Engineer: The target is a DUF4440 domain-containing protein from Caenorhabditis.

Target sequence: MVSKMMQTCEDPSELKKILAPYFEGFNRTTEIADAEGSMKFMHPQGVIVQKDTTSTFGKEALTDLFKRWYDFTGPYYFNRYDEKYSGGGDYIVVEAKMELEKVGGNEVFLRGDVMHIWKKEQDKWLMFYEQYHVDS

Starting nanobody: QWQLVESGGGLVQAGGSLRLSCTASGFTFIVDLYGWYRQTAGNEREWVAFISKSGRTSYADSVKGRFTISRDNAKNTVYLQMNSLKPEDTAVYYCAAVRSDSRSMLFYWGQGTPVTVSS

A model of the two together, with the target as the first chain:
């Protein structure tokens, strides 16, 4: 599925421009530990996968995961770097390195890799799939 | 039945030291992230420190240079070495852990250990 969608790739810089306000909006929700806000950026049939361990599917389970995660971590910055954008039409794939950094300092507490698949629904983009791996 | 049990709290004079321990009882697993938190009456819980499975540490600004988090995976234990204690460090200290297994992410909180720092 993903490779077929990527065969009609658009300009990565244009894909980045499309998603910029969505990443900015989502990042604001992690910076205040707002689980309900974070869920507004997730597709209601979306899935988050911790690579090779667990998956969490759908609106109710994802909302609960964000609540328990933010209760544990508190607010943080979700920093993405070395980003690669691909896709076209109604799908954008983003691959990146990530660091989670506590609000109020430069204290990175987790590092890893992340892949997002964003899906266009009507006039907005929703995160349909996320896979992350935490560095050992 | 995983439980986190804190110990090592107590009364100490300002400028003194305490070492908190938190032992995960039950089956031995690699914990993805341990944390220490503290809470005073009527206030929200405050993050103190994290240590990841790779050993990366991070600290709240209020404790940097004074507190050290460490872990001993063989003992399934996380520690908080607290030096140069101040009256402002008076709180109930909670340890916490998150791990993933094939079915879910699992979150654990200890019951807390009180620390009182007198001037």
């Amino acid at each position: 599925m993903v490779s077929k969608m990527m065969q009609t790739c658009e300009d990565p810089s244009e894909l980045k421009k499309i998603l910029a306000p969505y990443f900015e909006g989502f990042n604001r929700t992690t910076e205040i530990a707002d689980a309900e806000g974070s869920m507004k950026f997730m597709h209601p049939q979306g899935v988050i996968v911790q690579k090779d361990t667990t998956s969490t599917f759908g609106k109710e389970a994802l909302t609960d995961l964000f609540k328990r995660w933010y209760d544990f971590t508190g607010p943080y910055y979700f920093n993405r770097y070395d980003e690669k954008y691909s896709g076209g039409g109604d799908y954008i794939v983003v691959e990146a390195k990530m660091e989670l950094e506590k609000v109020g300092g430069n204290e990175v507490f987790l590092r890893g890799d992340v892949m997002h698949i964003w899906k266009k629904e009507q006039d907005k983009w929703l995160m349909f799939y996320e896979q992350y791996h935490v560095d050992s | 039945q995983w439980q986190l049990v804190e110990s090592g709290g107590g009364l100490v004079q300002a400028g003194g030291s305490l070492r908190l321990s938190c032992t995960a009882s039950g089956f031995t697993f690699i914990v993805d992230l341990y944390g220490w938190y503290r809470q005073t009456a009527g206030n929200e819980r405050e993050w103190v420190a994290f240590i990841s499975k790779s050993g990366r540490t991070s600290y709240a600004d209020s404790v940097k240079g004074r507190f050290t988090i460490s872990r001993d995976n063989a003992k399934n234990t996380v520690y908080l070495q607290m030096n140069s204690l101040k009256p402002e460090d008076t709180a109930v200290y909670y340890c916490a852990a998150v791990r993933s297994d094939s079915r879910s992410m699992l979150f654990y909180w200890g019951q807390g250990t009180p620390v009182t720092v007198s001037s």

Analyst: All structures and binding effects here are computed predictions, not experimental measurements.

Engineer: Numbering each chain sequentially, the first design changes binder Gly35 to Leu, Lys53 to Gln and Ser104 to Arg. What happens?

Analyst: Lys53 rests against target Ser136, while Gly35 and Ser104 graze target Phe72 and Thr54, respectively. The combination is predicted to weaken binding greatly. No reliable complex emerges, and no single edit can be blamed.

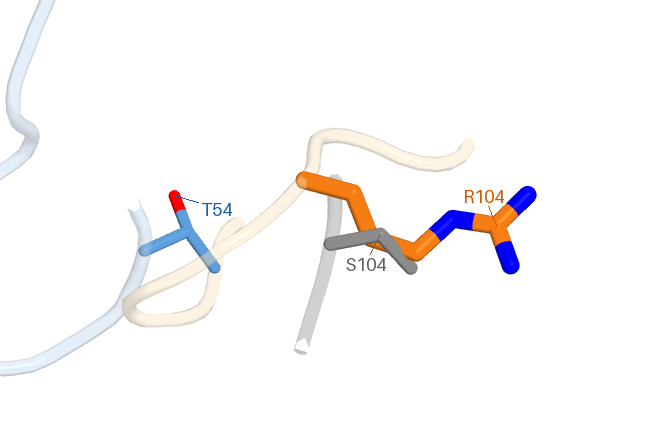
Ser104 to Arg, overlaid on the earlier pose, with the old side chain gray, the new one orange and target Thr54 blue. Here and below, any dashes link polar atoms that lie close in one sampled model; some don't hold up in repeat predictions, and the text doesn't count them.

Engineer: What about binder Phe107 to Trp, in CDR3?

Analyst: Phe107 nestles among target Leu65, Arg68, Trp69 and Phe72. Trp comes out far behind in the prediction, with no dependable binding geometry. This largely hydrophobic helical patch probably fits a phenyl ring too closely to accept the larger indole.

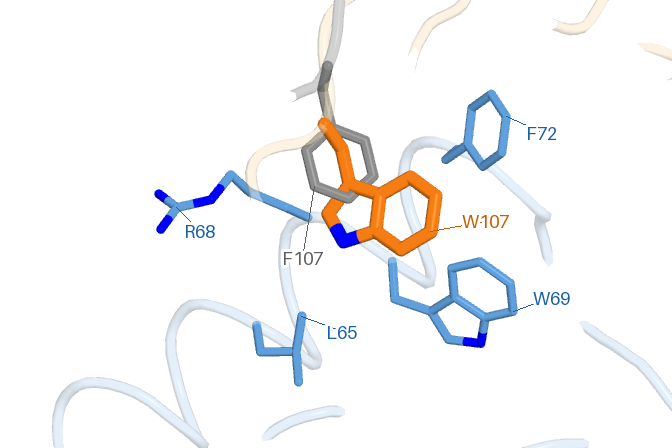
Phe107 to Trp, with target Leu65, Arg68, Trp69 and Phe72.

Engineer: And binder Lys53 to Leu, Arg103 to Gly and Ser104 to Arg?

Analyst: Lys53 contacts target Ser136, Arg103 brushes target Thr53 and Thr54, and Ser104 also brushes Thr54. Together the edits are predicted to be neutral and are not kept. Leu53 has no stable partner, Gly103 forms a backbone hydrogen bond with target Ser55, and Arg104 still only skims Thr54. Binder Trp47 gains target Glu107, but some packing against target Phe109 and Trp69 disappears, so gains and losses may cancel.

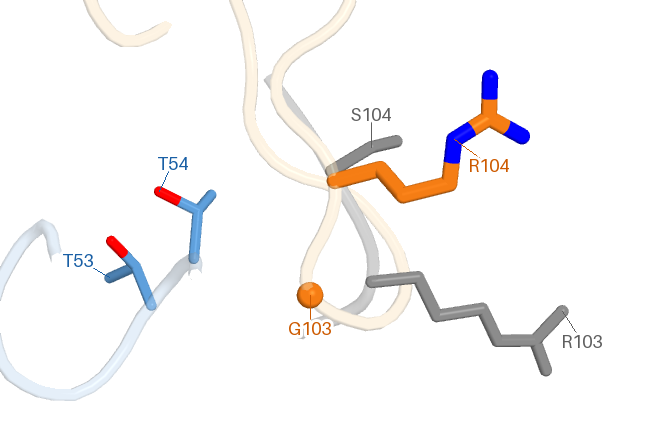
Arg103 to Gly and Ser104 to Arg, with target Thr53 and Thr54.

Engineer: How does binder Asp101 to Ile fare?

Analyst: This CDR3 aspartate lightly touches target Thr53 and Thr54. Predicted binding is essentially unchanged, so the starting design remains the current lead. Ile101 finds no lasting contact, though binder Arg103 gains a backbone hydrogen bond with target Ser55. The side chain at 101 seems to contribute little.

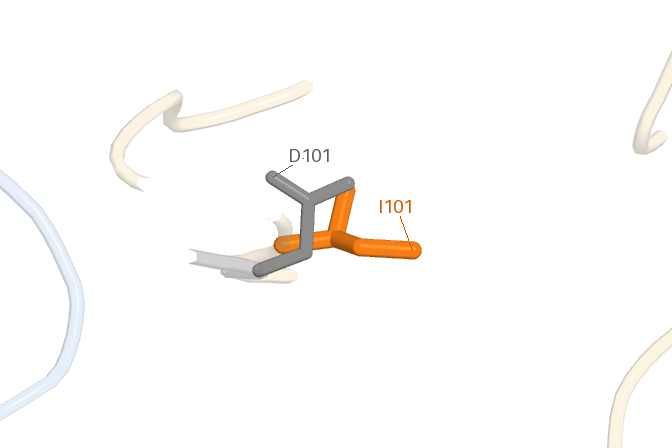
Asp101 to Ile, with no target residue close enough to draw.

Engineer: What does binder Arg56 to Asn do?

Analyst: Arg56, in CDR2, lies against target Val108, Phe109 and Arg111, bringing two positive charges close. The edit is predicted to be deleterious. Asn keeps only a glancing contact with Arg111, suggesting that the long arginine's packing is worth more than relief from the repulsion.

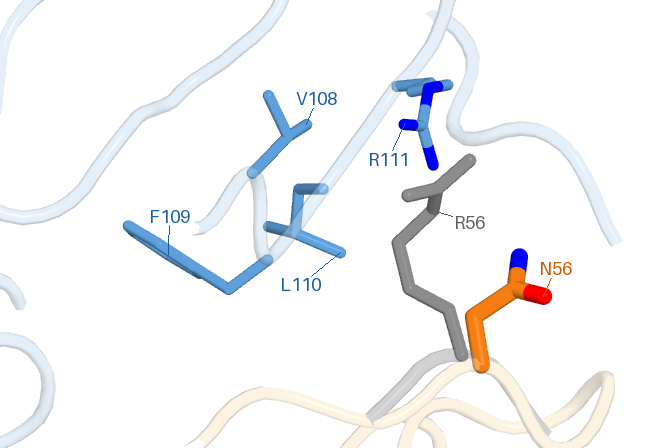
Arg56 to Asn, with target Val108, Phe109, Leu110 and Arg111.

Engineer: Suppose the binder takes Asp32 to Gln, Arg56 to Tyr and Ser58 to Ile.

Analyst: Asp32 grazes target Gln50, Arg56 has the packing just described, and Ser58 sits against target Glu107. This design is a much poorer predicted binder and cannot be placed reliably. Bulkier shapes in CDR2 might crowd the target, but the three effects cannot be separated.

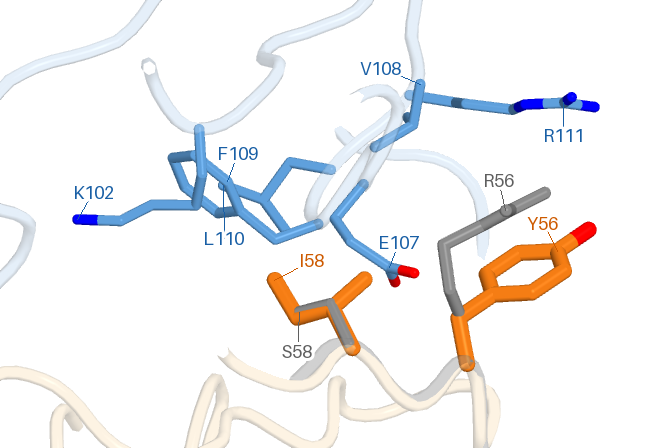
Arg56 to Tyr and Ser58 to Ile, overlaid on the earlier pose near target Glu107, Phe109 and Arg111.

Engineer: What about binder Ser58 to Phe with Tyr59 to Phe?

Analyst: Both CDR2 residues meet target Glu107, Tyr59 only faintly. The pair is predicted to weaken binding sharply, leaving no trustworthy complex. There may be too little room for a ring at 58, although losing the hydroxyl at 59 could also matter.

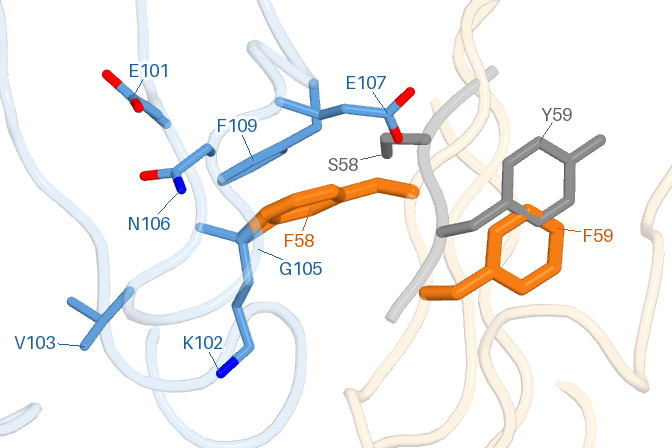
Ser58 to Phe and Tyr59 to Phe, with target residues including Lys102, Glu107 and Phe109.

Engineer: And binder Ser52 to Asn with Ser104 to Pro?

Analyst: Ser52 skims target Phe109 and Leu110, and Ser104 skims target Thr54. The design falls far behind in the prediction, with no convincing placement. Asn might crowd the interface or proline might distort CDR3, but neither edit is seen alone.

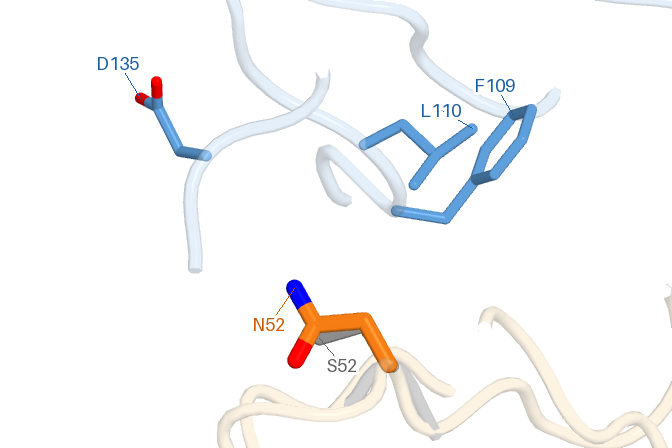
Ser52 to Asn, with target Phe109, Leu110 and Asp135.

Engineer: How about binder Ser58 to Ala?

Analyst: Ser58 rests on target Glu107. The edit is predicted to strengthen binding, and this design becomes the current lead. Ala keeps Glu107 and adds target Phe109. A methyl group probably suits that aromatic neighbor better than a hydroxyl does, and limited space would fit the poor predictions for the designs carrying Ile or Phe here.

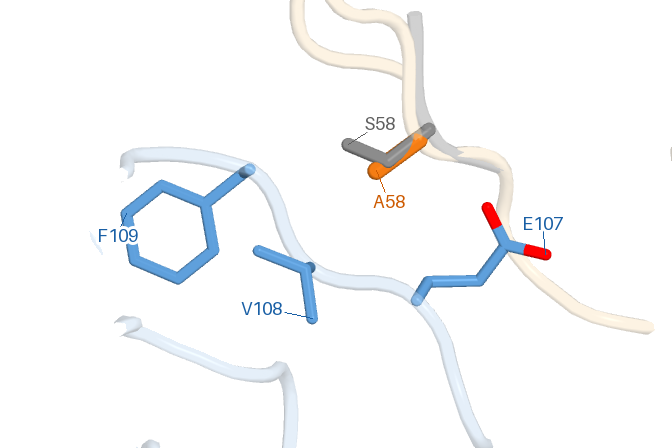
Ser58 to Ala, with target Glu107, Val108 and Phe109.

Engineer: With Ala58 in place, what do binder Tyr34 to Trp and Met105 to Ile do?

Analyst: Tyr34, in CDR1, has no consistent target contact, while Met105, in CDR3, lies against target Leu65 and Trp69. The pair comes out ahead in the prediction, and both edits join the current lead. Trp34 also lacks a steady partner. Ile105 keeps Leu65, trades Trp69 for target Thr54 and hydrogen-bonds through its backbone to target Arg68, while binder Ser100 gains packing against target Thr53. The contacts point toward Ile105, but an indirect contribution from Trp34 remains possible.

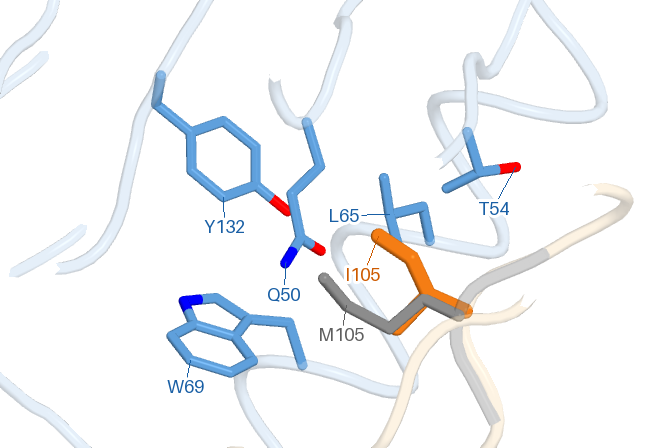
Met105 to Ile, with target Gln50, Thr54, Leu65, Trp69 and Tyr132.

Engineer: What follows from binder Ser102 to Arg and Leu106 to Phe?

Analyst: Ser102 brushes target Thr53 and Thr54, and Leu106 holds no steady contact. The pair is predicted to be neutral, so the current lead stands. Arg102 makes the same light contacts and Phe106 finds no partner, which may explain the indifference. Binder Lys53 and Ser100 lose their packing against target Ser136 and Thr53, respectively, at little apparent cost.

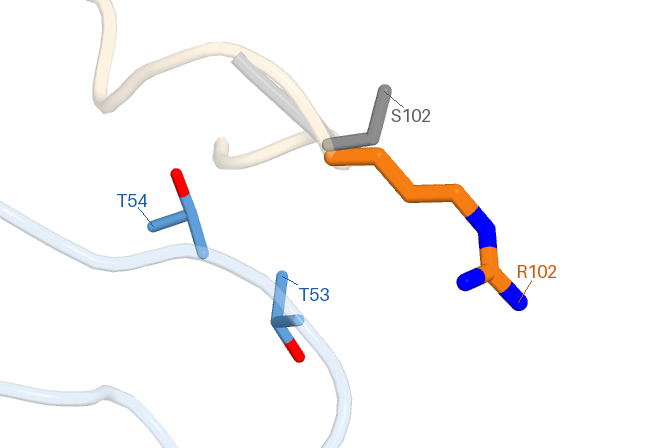
Ser102 to Arg, with target Thr53 and Thr54.

Engineer: And binder Lys53 to Ile, Arg56 to Trp and Phe107 to His?

Analyst: Lys53 meets target Ser136, Arg56 lies by target Val108, Phe109 and Arg111, and Phe107 occupies the helical patch. The set is predicted to be strongly deleterious, with no credible bound arrangement. A smaller, more polar histidine could be a poor match for that patch, but the other edits may share the blame.

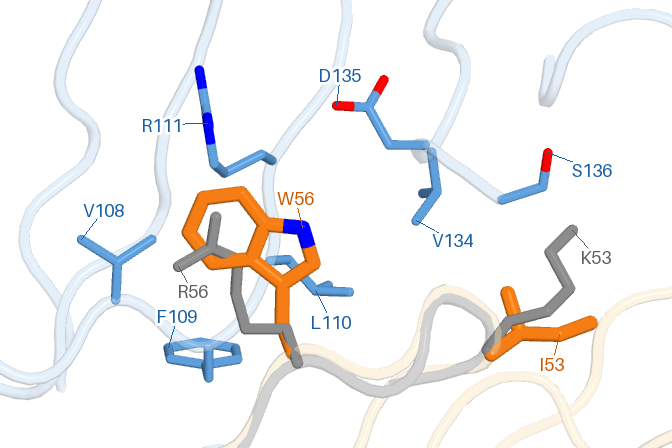
Arg56 to Trp and Lys53 to Ile, overlaid on the earlier pose near target Phe109, Arg111 and Ser136.

Engineer: What about binder Ser102 to Arg, Ser104 to Gly and Leu106 to Phe?

Analyst: In the current lead, Ser104 makes a backbone hydrogen bond to target Thr54, Ser102 grazes target Thr53 and Thr54, and Leu106 has no regular partner. This design is a better predicted binder, and all three edits carry forward. Arg102 keeps the faint contacts, Gly104 merely brushes Thr54, Phe106 grazes target Arg68, and binder Ser100 loses its packing against Thr53. These contacts don't explain the gain. Since the other two edits are neutral as a pair, Gly104 makes the difference in this setting, perhaps by letting CDR3 bend more comfortably.

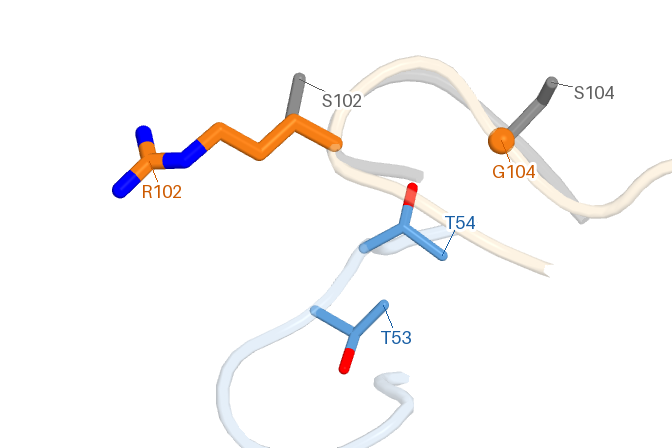
Ser102 to Arg and Ser104 to Gly, with target Thr53 and Thr54.

Engineer: How do binder Thr57 to His and Ser100 to Ile fare?

Analyst: Thr57 lightly touches target Glu107 and Val108, and Ser100 hydrogen-bonds to target Gln50. The design comes out behind in the prediction and is dropped. His57 keeps the light contacts, while Ile100 replaces the hydrogen bond with packing against target Gln50 and Thr53. Binder Trp47 also gains target Gly105, and binder Asp61 forms a backbone hydrogen bond with target Gly104. Losing the polar link to Gln50 may outweigh these additions, though His57 could also be responsible.

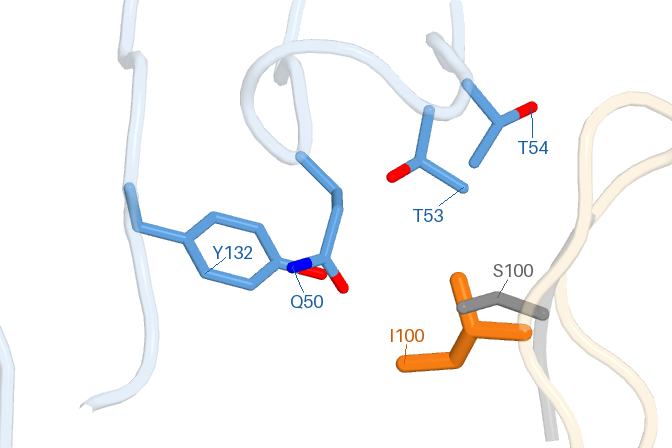
Ser100 to Ile, with target Gln50, Thr53, Thr54 and Tyr132.

Engineer: What does binder Ile105 to Phe do?

Analyst: Ile105 sits against target Thr54 and Leu65, with its backbone bonded to target Arg68. Phe comes out about level in the prediction, so Ile stays. Phe preserves those contacts and reaches target Gln50, while binder Asp61, Lys64 and Arg102 gain contacts with target Gly104, Gly105 and Thr53, respectively. The site seems to accept either hydrophobic shape, and extra contacts need not improve predicted binding.

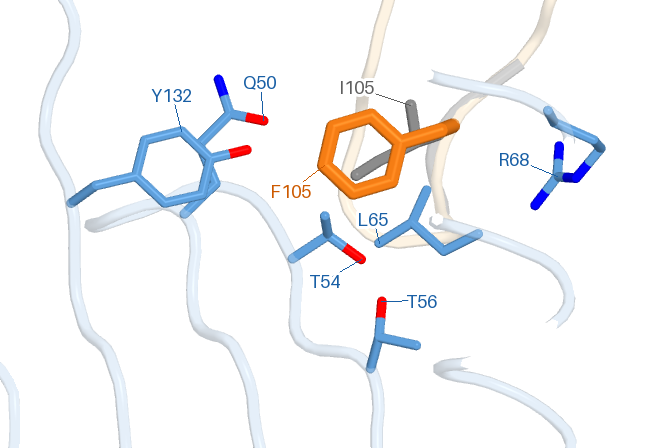
Ile105 to Phe, with target residues including Gln50, Thr54, Leu65 and Arg68.

Engineer: And binder Ala96 to Thr with Gly104 to Ile?

Analyst: Ala96 lies against target Phe72, and binder Gly104 skims target Thr54. The pair is predicted to weaken binding severely, and no reliable complex forms. Thr may crowd Phe72, or the branched Ile may restrict the loop; the two cannot be told apart here.

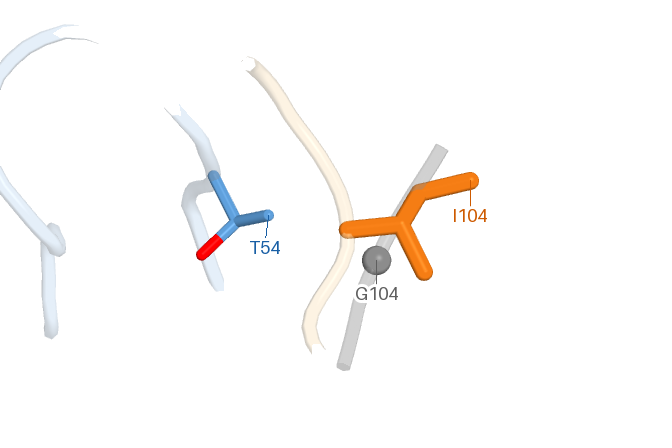
Binder Gly104 to Ile, with target Thr54.

Engineer: Which design is best overall?

Analyst: It is the one carrying Tyr34 to Trp, Ser58 to Ala, Ser102 to Arg, Ser104 to Gly, Met105 to Ile and Leu106 to Phe. It is a far better predicted binder than the start, with a confidently modelled interface.

Final sequence: QWQLVESGGGLVQAGGSLRLSCTASGFTFIVDLWGWYRQTAGNEREWVAFISKSGRTAYADSVKGRFTISRDNAKNTVYLQMNSLKPEDTAVYYCAAVRSDRRGIFFYWGQGTPVTVSS

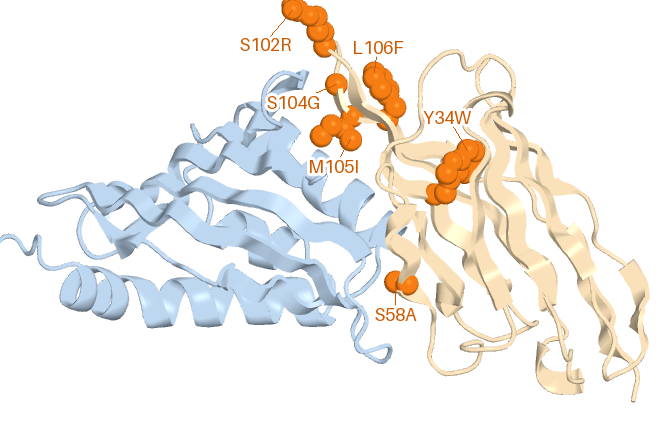
The final complex, with the target pale blue, the binder pale orange and side chains that differ from the start as orange spheres.

Engineer: What does this target want from a binder?

Analyst: The predictions favor close hydrophobic packing around target Phe72 and Phe109. Binder Leu33 and Phe50 touch both. Binder Ala96, Val98, Phe107 and Trp109 gather around Phe72, whose backbone hydrogen-bonds to binder Tyr37. On that side, the binder does best with Phe at 107 and a hydrophobic residue such as Ile or Phe at 105.

Near target Phe109, the predictions favor a small, nonpolar Ala at binder position 58 and a long Arg at 56, despite the nearby like charge, while binder Lys64 forms a salt bridge with target Glu107. In CDR3, they favor Gly at 104, at least alongside Arg102 and Phe106, and possibly a hydrogen-bonding Ser at 100.

They argue against Trp at binder position 107 and Asn at 56. Less certainly, since those edits come in combinations, they also argue against added bulk at 58 or 96 and against Pro or Ile at 104.